Variants of a minibinder against a DUF192 domain-containing protein

The target was a DUF192 domain-containing protein from Pseudomonadota: MFRRAAIVGLYFVVVSGVADQGPRADCSSDASFWVAMKEVWVEFSAEEEKPLVLAAWIAKSPEQRARGFQGVCPGLVIERSLLFSFPAPVHANFHMTGVALPLDIVFMDVSRQVIDIQRMTLQESNQPTRYYRPNTEFYFALEAVAGRLDQLRRNPGLWRMRVSNRSH

The starting design was a minibinder of 82 residues: EPQMPRFELILTPRQLQLLLEFARQQPGLRVEGDRRITGENININIIIRPEPDSDDSLVIIELDEENFSFFDEFLRYLRENE

Backbone model:
Amino acid sequence: MFRRAAIVGLYFVVVSGVADQGPRADCSSDASFWVAMKEVWVEFSAEEEKPLVLAAWIAKSPEQRARGFQGVCPGLVIERSLLFSFPAPVHANFHMTGVALPLDIVFMDVSRQVIDIQRMTLQESNQPTRYYRPNTEFYFALEAVAGRLDQLRRNPGLWRMRVSNRSH
Amino acid sequence: EPQMPRFELILTPRQLQLLLEFARQQPGLRVEGDRRITGENININIIIRPEPDSDDSLVIIELDEENFSFFDEFLRYLRENE
């Protein structure tokens, strides 16, 4: 449903509308709205570990970051991760309003070193918005369907991300 | 799209100072102390609240599509001046 910076629970008014809640099955399987986001390969590596490689959309603009996985059908959420890229260090909230499946989120610093990983659960429309953030600033965040980042969880700080163009 | 998109940032006191300085440089924005920044004919509304148990501030930025660049311009300002 969104990525964008989220909210304090008291201010919950962000989202809603057509295309949004407990939700109708009116999710978009049409990737045209994400066509402006490039597709990349994201690789997490650490010494002595098998790399984890993911296909991802990269959200580089404020609009792309604000949209996130909001309104995306479960099948697309499973098929792609979403890499948020910021032009400077940021400390910002994430939320799950309008997101169809539980997600993992991993945060990375300017050197692409992993600094935190969290599980984000579905947001119920009759509950205050939950939000998620690391304890420090980050330059990147990546969302993936819950479970996909489990390889990183034991020692998150050992992992570094690389991003490369998809070849096709 | 439901509502005007909202961006929530946690800013340190220095970063909040930089936000206020940045906003004062932008035509059409009115800075109201350290509590609020509003657009006069542009759809930007920024609300500043203390973050509980911290010297940091929760900053809620609401802006329409025409003004999305404000967000990343501010982030670049932070990088250059912090």
């Amino acid at each position: 449903m969104f990525r964008r910076a989220a909210i304090v629970g008291l201010y919950f008014v962000v989202v809603s509308g057509v295309a949004d809640q407990g939700p109708r099955a009116d999710c978009s399987s049409d990737a045209s709205f994400w066509v402006a986001m490039k597709e990349v390969w994201v690789e997490f590596s650490a010494e002595e570990e098998k790399p984890l490689v993911l296909a991802a959309w990269i959200a580089k603009s404020p609009e792309q970051r604000a949209r996130g996985f909001q309104g995306v059908c479960p099948g697309l959420v499973i098929e792609r991760s979403l890499l948020f890229s910021f032009p400077a260090p940021v400390h910002a909230n994430f939320h799950m309003t309008g997101v169809a499946l539980p997600l993992d989120i991993v945060f990375m610093d300017v050197s692409r070193q992993v600094i935190d990983i969290q599980r984000m659960t579905l947001q119920e429309s009759n509950q205050p918005t939950r939000y998620y953030r690391p304890n420090t600033e980050f330059y990147f965040a990546l969302e993936a369907v819950a479970g996909r980042l489990d390889q990183l969880r034991r020692n998150p700080g050992l992992w570094r991300m690389r991003v490369s163009n998809r070849s096709h | 799209e439901p509502q005007m998109p909202r961006f929530e940032l946690i800013l340190t006191p220095r970063q909040l100072q930089l936000l206020l300085e940045f906003a004062r440089q932008q035509p059409g924005l009115r800075v109201e102390g350290d509590r609020r920044i509003t657009g006069e004919n542009i759809n930007i509304n920024i609300i500043i609240r203390p973050e509980p148990d911290s010297d940091d501030s929760l900053v809620i930025i609401e802006l329409d599509e025409e003004n999305f660049s404000f967000f990343d311009e501010f982030l670049r300002y932070l990088r250059e001046n912090e």

All structures and binding outcomes described here were predicted by computation, and none was measured.

For the binder carrying R6M, association with the target was predicted to be strongly disfavored relative to the starting design, which remained the incumbent. Arg6, on the binder's first strand, had only grazed target Ile7, Phe12 and Val14, yet with methionine there the complex could not be modelled reliably. Such light contacts did not explain so large a loss.

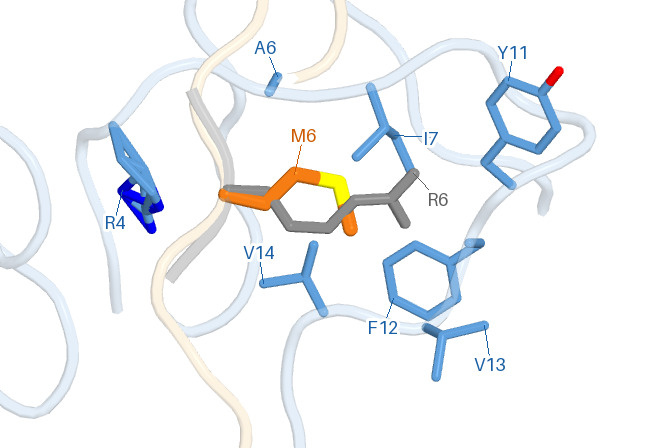
R6M laid onto the earlier pose near target Ile7, Phe12 and Val14, with the old side chain gray, the new one orange and target residues blue. Dashes in these pictures mark polar contacts in a single prediction; only those that persist from model to model count as bonds in the text.

Predicted binding after E1Q was reduced. Glu1, at the binder's amino terminus, had made no lasting contact with the target, and the glutamine variant had no dependable placement. The substitution removed a negative charge, but the contacts offered no reason why that should matter.

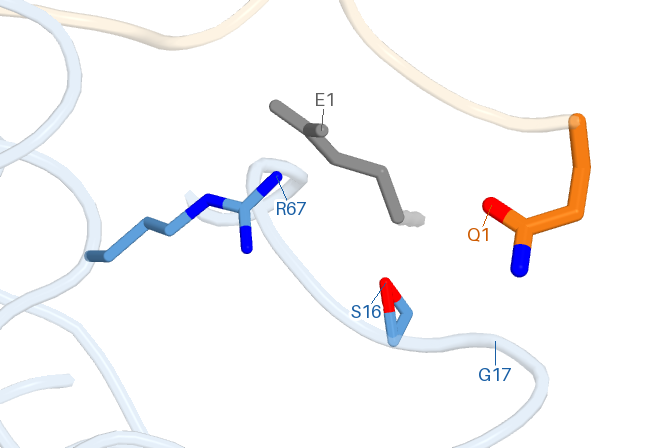
E1Q laid onto the earlier pose, with target Ser16, Gly17 and Arg67.

For F68V, the computed verdict was weaker binding than the incumbent's. Phe68, on the binder's second helix, had rested against target Pro62 and Glu63, and no convincing complex emerged with valine. A short, beta-branched side chain probably could not reach this surface, and it is also less suited to a helix.

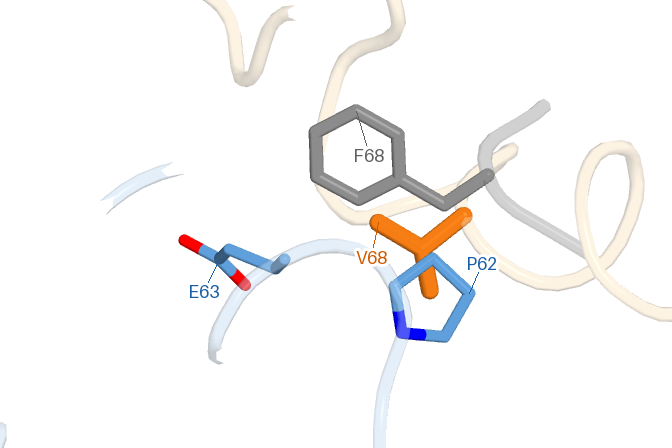
F68V with target Pro62 and Glu63.

With P5F in place, predicted binding rose sharply, and this variant became the incumbent. Pro5, on the binder's first strand, had scarcely reached target Ala66. Phenylalanine lay against target Tyr11 and Arg67, and the binder shifted its position. The gain plausibly came from the aromatic ring, which offers a broad face to both tyrosine and arginine, although relieving the strand of proline's backbone constraint may also have helped.

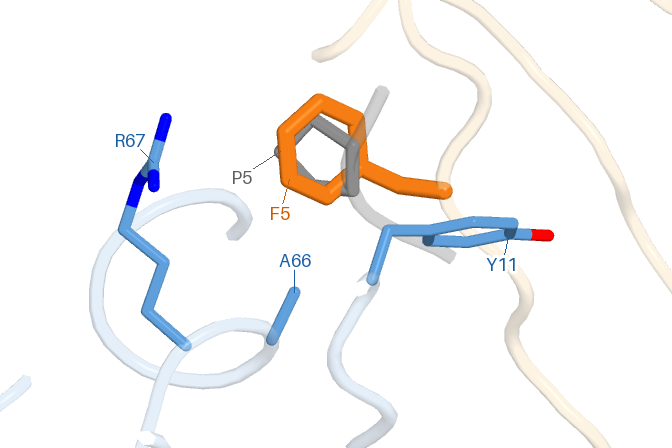
P5F with target Tyr11, Ala66 and Arg67.

E8G was modelled as a strongly affinity-reducing substitution. Binder Glu8 had made a backbone-to-backbone hydrogen bond with target Asn93, and had also packed against and hydrogen-bonded to Asn93 and Tyr131. The glycine variant could not be placed with any certainty. Glycine retains the backbone groups needed for strand pairing, so the likelier causes were the missing side chain and a more flexible strand.

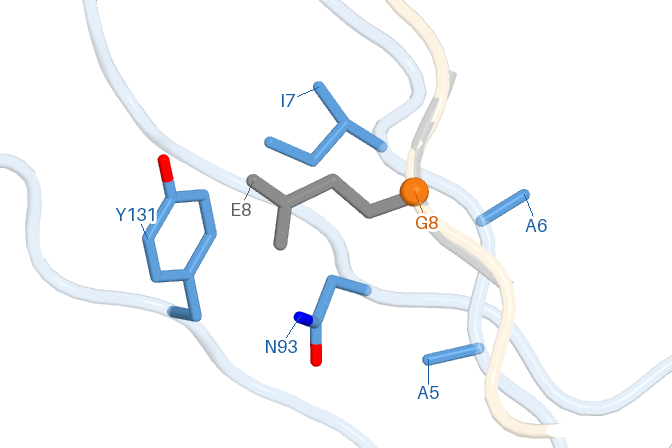
E8G laid onto the earlier pose, with target residues including Asn93 and Tyr131.

The interaction made by the D56E/E65D variant kept roughly the predicted strength of the incumbent, and neither substitution was carried forward. Binder loop position 56 had no consistent partner with either side chain. Binder Glu65 had sat near the like charge of target Glu63, whereas the shorter aspartate, in a shifted pose, made no regular contact. Any relief from repulsion thus brought no evident net benefit in this pair.

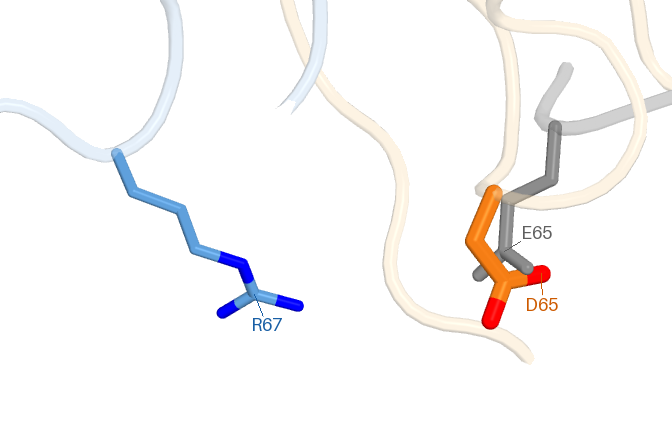
The E65D substitution with target Arg67.

For the binder carrying R6S, modelled association was disfavored relative to the incumbent. Binder Arg6 by then lay against target Tyr11, while serine only brushed target Gly9 as the pose changed. Lost packing may have contributed, but the long side chain of methionine had also fared poorly in the starting design, suggesting that arginine supplied more than length.

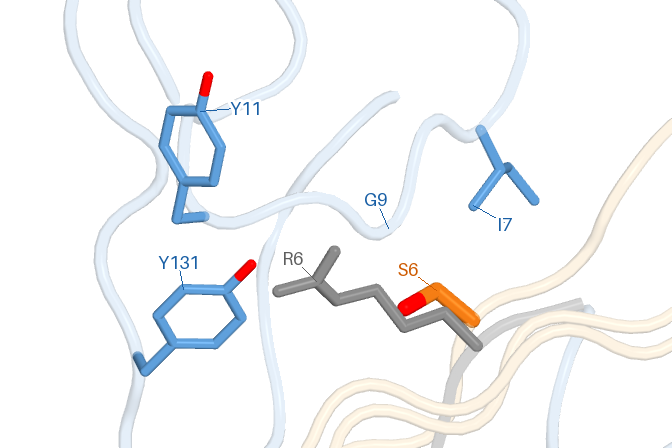
R6S with target Ile7, Gly9, Tyr11 and Tyr131.

Binding after F68M was predicted to improve, and the substitution joined P5F in the incumbent. Methionine covered target Pro62 and Glu63 as phenylalanine had, but the pose adjusted and binder Phe5 gained packing against target Ala66. Taken with the valine result, this suggested that position 68 needed a hydrophobic side chain with reach, and that a flexible one fitted better than a rigid ring.

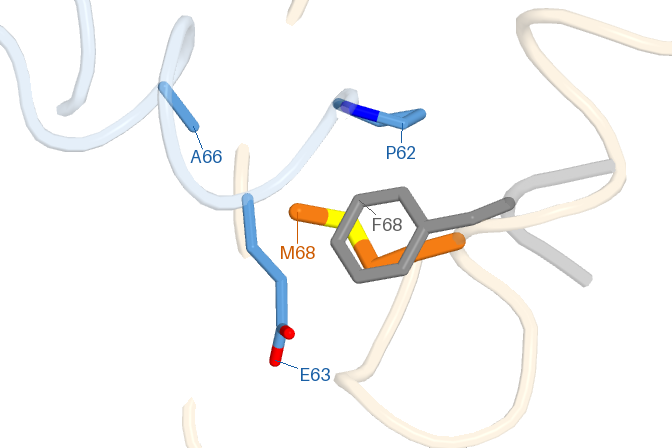
F68M with target Pro62, Glu63 and Ala66.

For E51D, the prediction was weakened binding. Glu51, in a binder loop, had formed a salt bridge with target Arg133. Aspartate held no stable contact, and the binder moved. Because the charge was unchanged, shortening the side chain by a methylene group probably left the carboxylate too far from its partner.

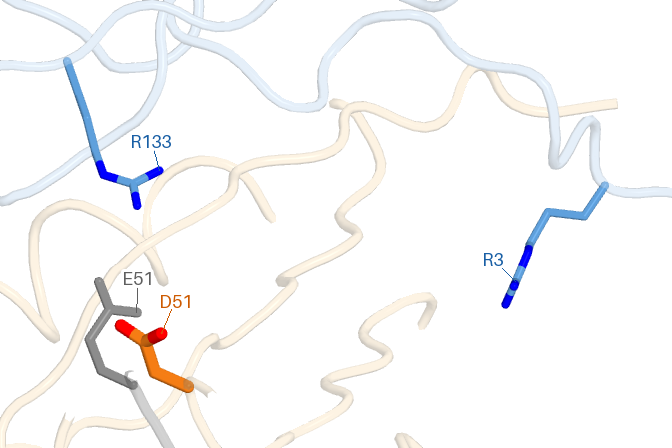
E51D with target Arg3 and Arg133.

With L9Y/L75E in place, computed binding fell steeply. Leu9 on the binder's first strand had packed against target Ala92, and Leu75 on its second helix against target Pro87 and Val90. The variant yielded no trustworthy model of the complex. Tyrosine may have crowded the first site, and glutamate would have been costly to bury at the nonpolar second one, but neither substitution was tried alone, so the loss could not be apportioned.

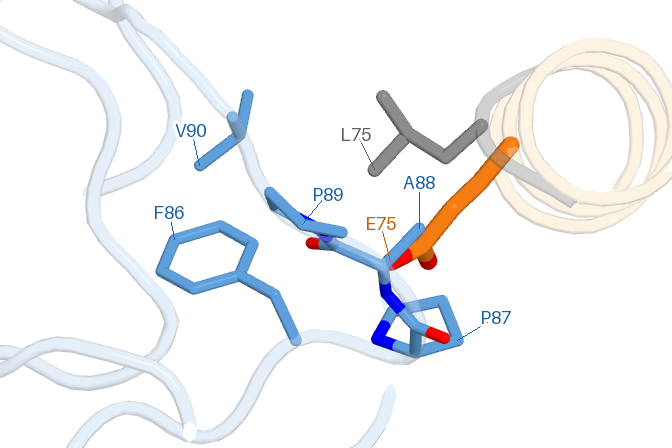
The L75E substitution laid onto the earlier pose, with target Phe86 through Val90.

E65K was modelled as an affinity-enhancing substitution and was carried forward. Binder Glu65 had been pressed against target Glu63, acid beside acid. In a shifted pose, lysine preserved the packing and formed a salt bridge with the same residue. Turning repulsion into attraction was the likely benefit, consistent with the lack of gain in the earlier variant that kept a negative charge here.

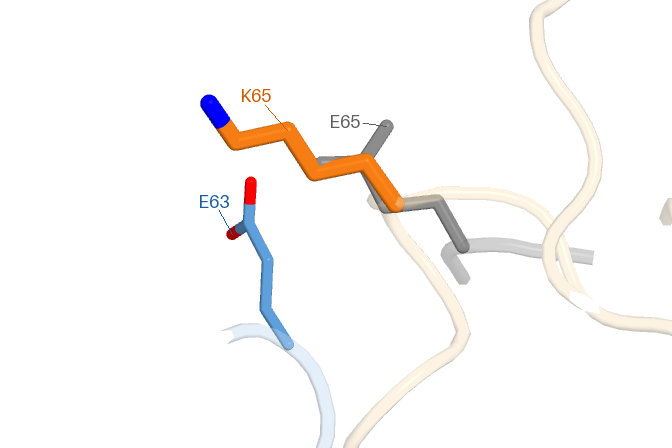
E65K with target Glu63.

The interaction made by the R79A variant was predicted to be about as strong as the incumbent's, and arginine was retained. Arg79, on the binder's second helix, had hydrogen-bonded to the backbone of target Pro87 and leaned on Ala88. Alanine made only glancing contact with target Ala88 and Pro89, and binder Phe71 lost its packing against target Pro62. These contacts apparently added little on balance, perhaps because ordering a long, well-hydrated arginine offsets what its hydrogen bond gains.

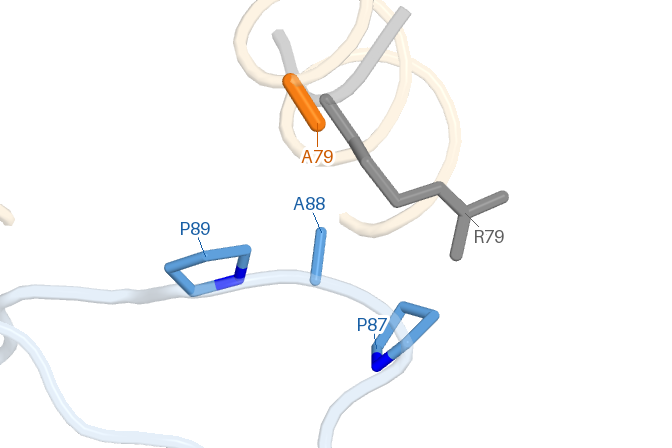
R79A with target Pro87, Ala88 and Pro89.

For the binder carrying E8Q/L78K, predicted association was favored over the incumbent, and both substitutions were adopted. Gln8 preserved the hydrogen bonds and packing of glutamate with target Asn93 and Tyr131, so these did not appear to require a charge. Leu78, on the binder's second helix, had lacked a steady partner, whereas lysine hydrogen-bonded to the backbone of target Pro89 and formed a salt bridge with target Glu137. The pose shifted, and binder Arg79 gained packing against Pro89. The new contacts pointed to Lys78, but no variant separated its effect from that of Gln8.

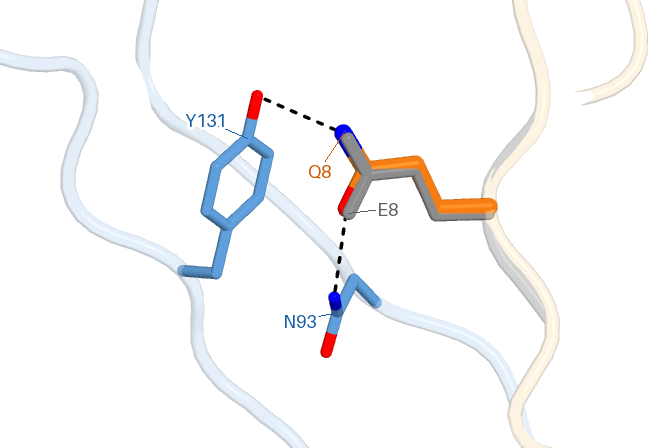
The E8Q substitution with target Asn93 and Tyr131.

Predicted binding after D72E was greatly reduced. Asp72, on the binder's second helix, had packed against target Pro62 and Pro87 and formed a salt bridge with target Arg65. Glutamate kept the same partners, so the contacts alone did not account for the loss. Possibly the longer side chain could maintain them only under strain.

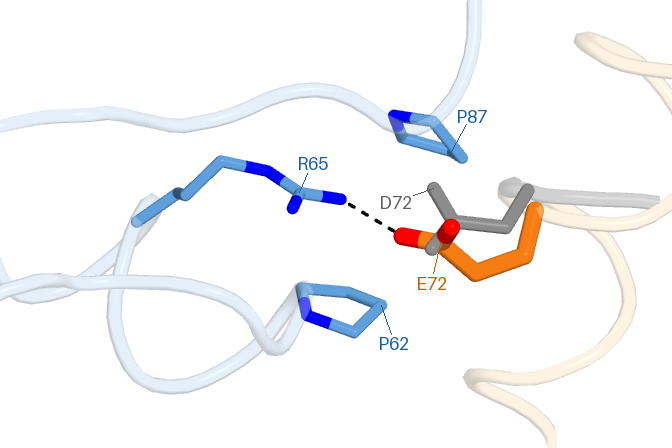
D72E with target Pro62, Arg65 and Pro87, the earlier binder laid onto the new pose.

For D72V, the computed verdict was much weaker binding, and the incumbent stood. Valine could not replace the salt bridge from binder Asp72 to target Arg65, and the variant found no well-defined position on the target. Together with the glutamate result, this implied that the site needed both the negative charge and the short reach of aspartate.

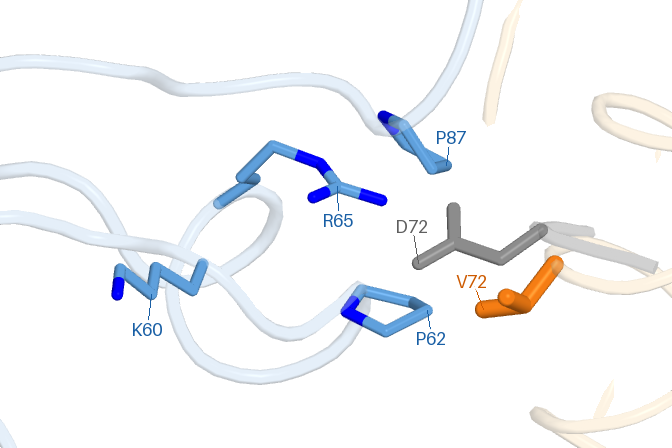
D72V laid onto the earlier pose, with target Lys60, Pro62, Arg65 and Pro87.

The best design overall carried P5F/E8Q/E65K/F68M/L78K. It had a confidently modelled interface and was predicted to bind far better than the starting design.

Its sequence was: EPQMFRFQLILTPRQLQLLLEFARQQPGLRVEGDRRITGENININIIIRPEPDSDDSLVIIELDKENMSFFDEFLRYKRENE

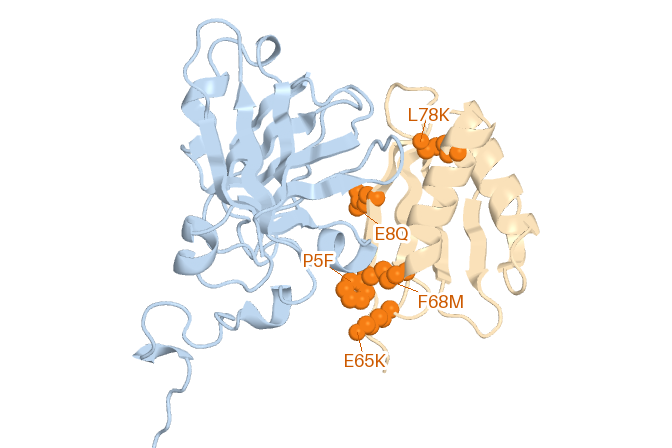
The whole final complex, with the target pale blue, the binder pale orange and the side chains that differ from the start as orange spheres.

Against this target, the predictions favored a binder that combined strand pairing with packing from a helix. On the binder's first strand, Gln8 and Ile10 made backbone hydrogen bonds to target Asn93 and His91, with Leu9 against Ala92, and position 8 suited a polar side chain able to reach target Tyr131. An aromatic ring was preferred to proline at binder position 5, where it finally lay against target Glu63 and Ala66. On the second helix, the predictions favored a long, flexible hydrophobic residue at 68 and specifically aspartate at 72, facing target Arg65. Position 75 probably needed to stay nonpolar, while 79 tolerated alanine.

Around this core, the predictions favored complementary charges on the binder: glutamate at 51 for target Arg133, lysine at 78 (tested only with Gln8) for target Glu137, and lysine at 65 beside target Glu63, although that last pair showed only packing in the final model. They disfavored glycine at 8, shortened side chains at 51 and 68, either replacement of Asp72, and the L9Y/L75E pair. They also favored keeping binder Arg6 and Glu1, for reasons the contacts left largely unexplained.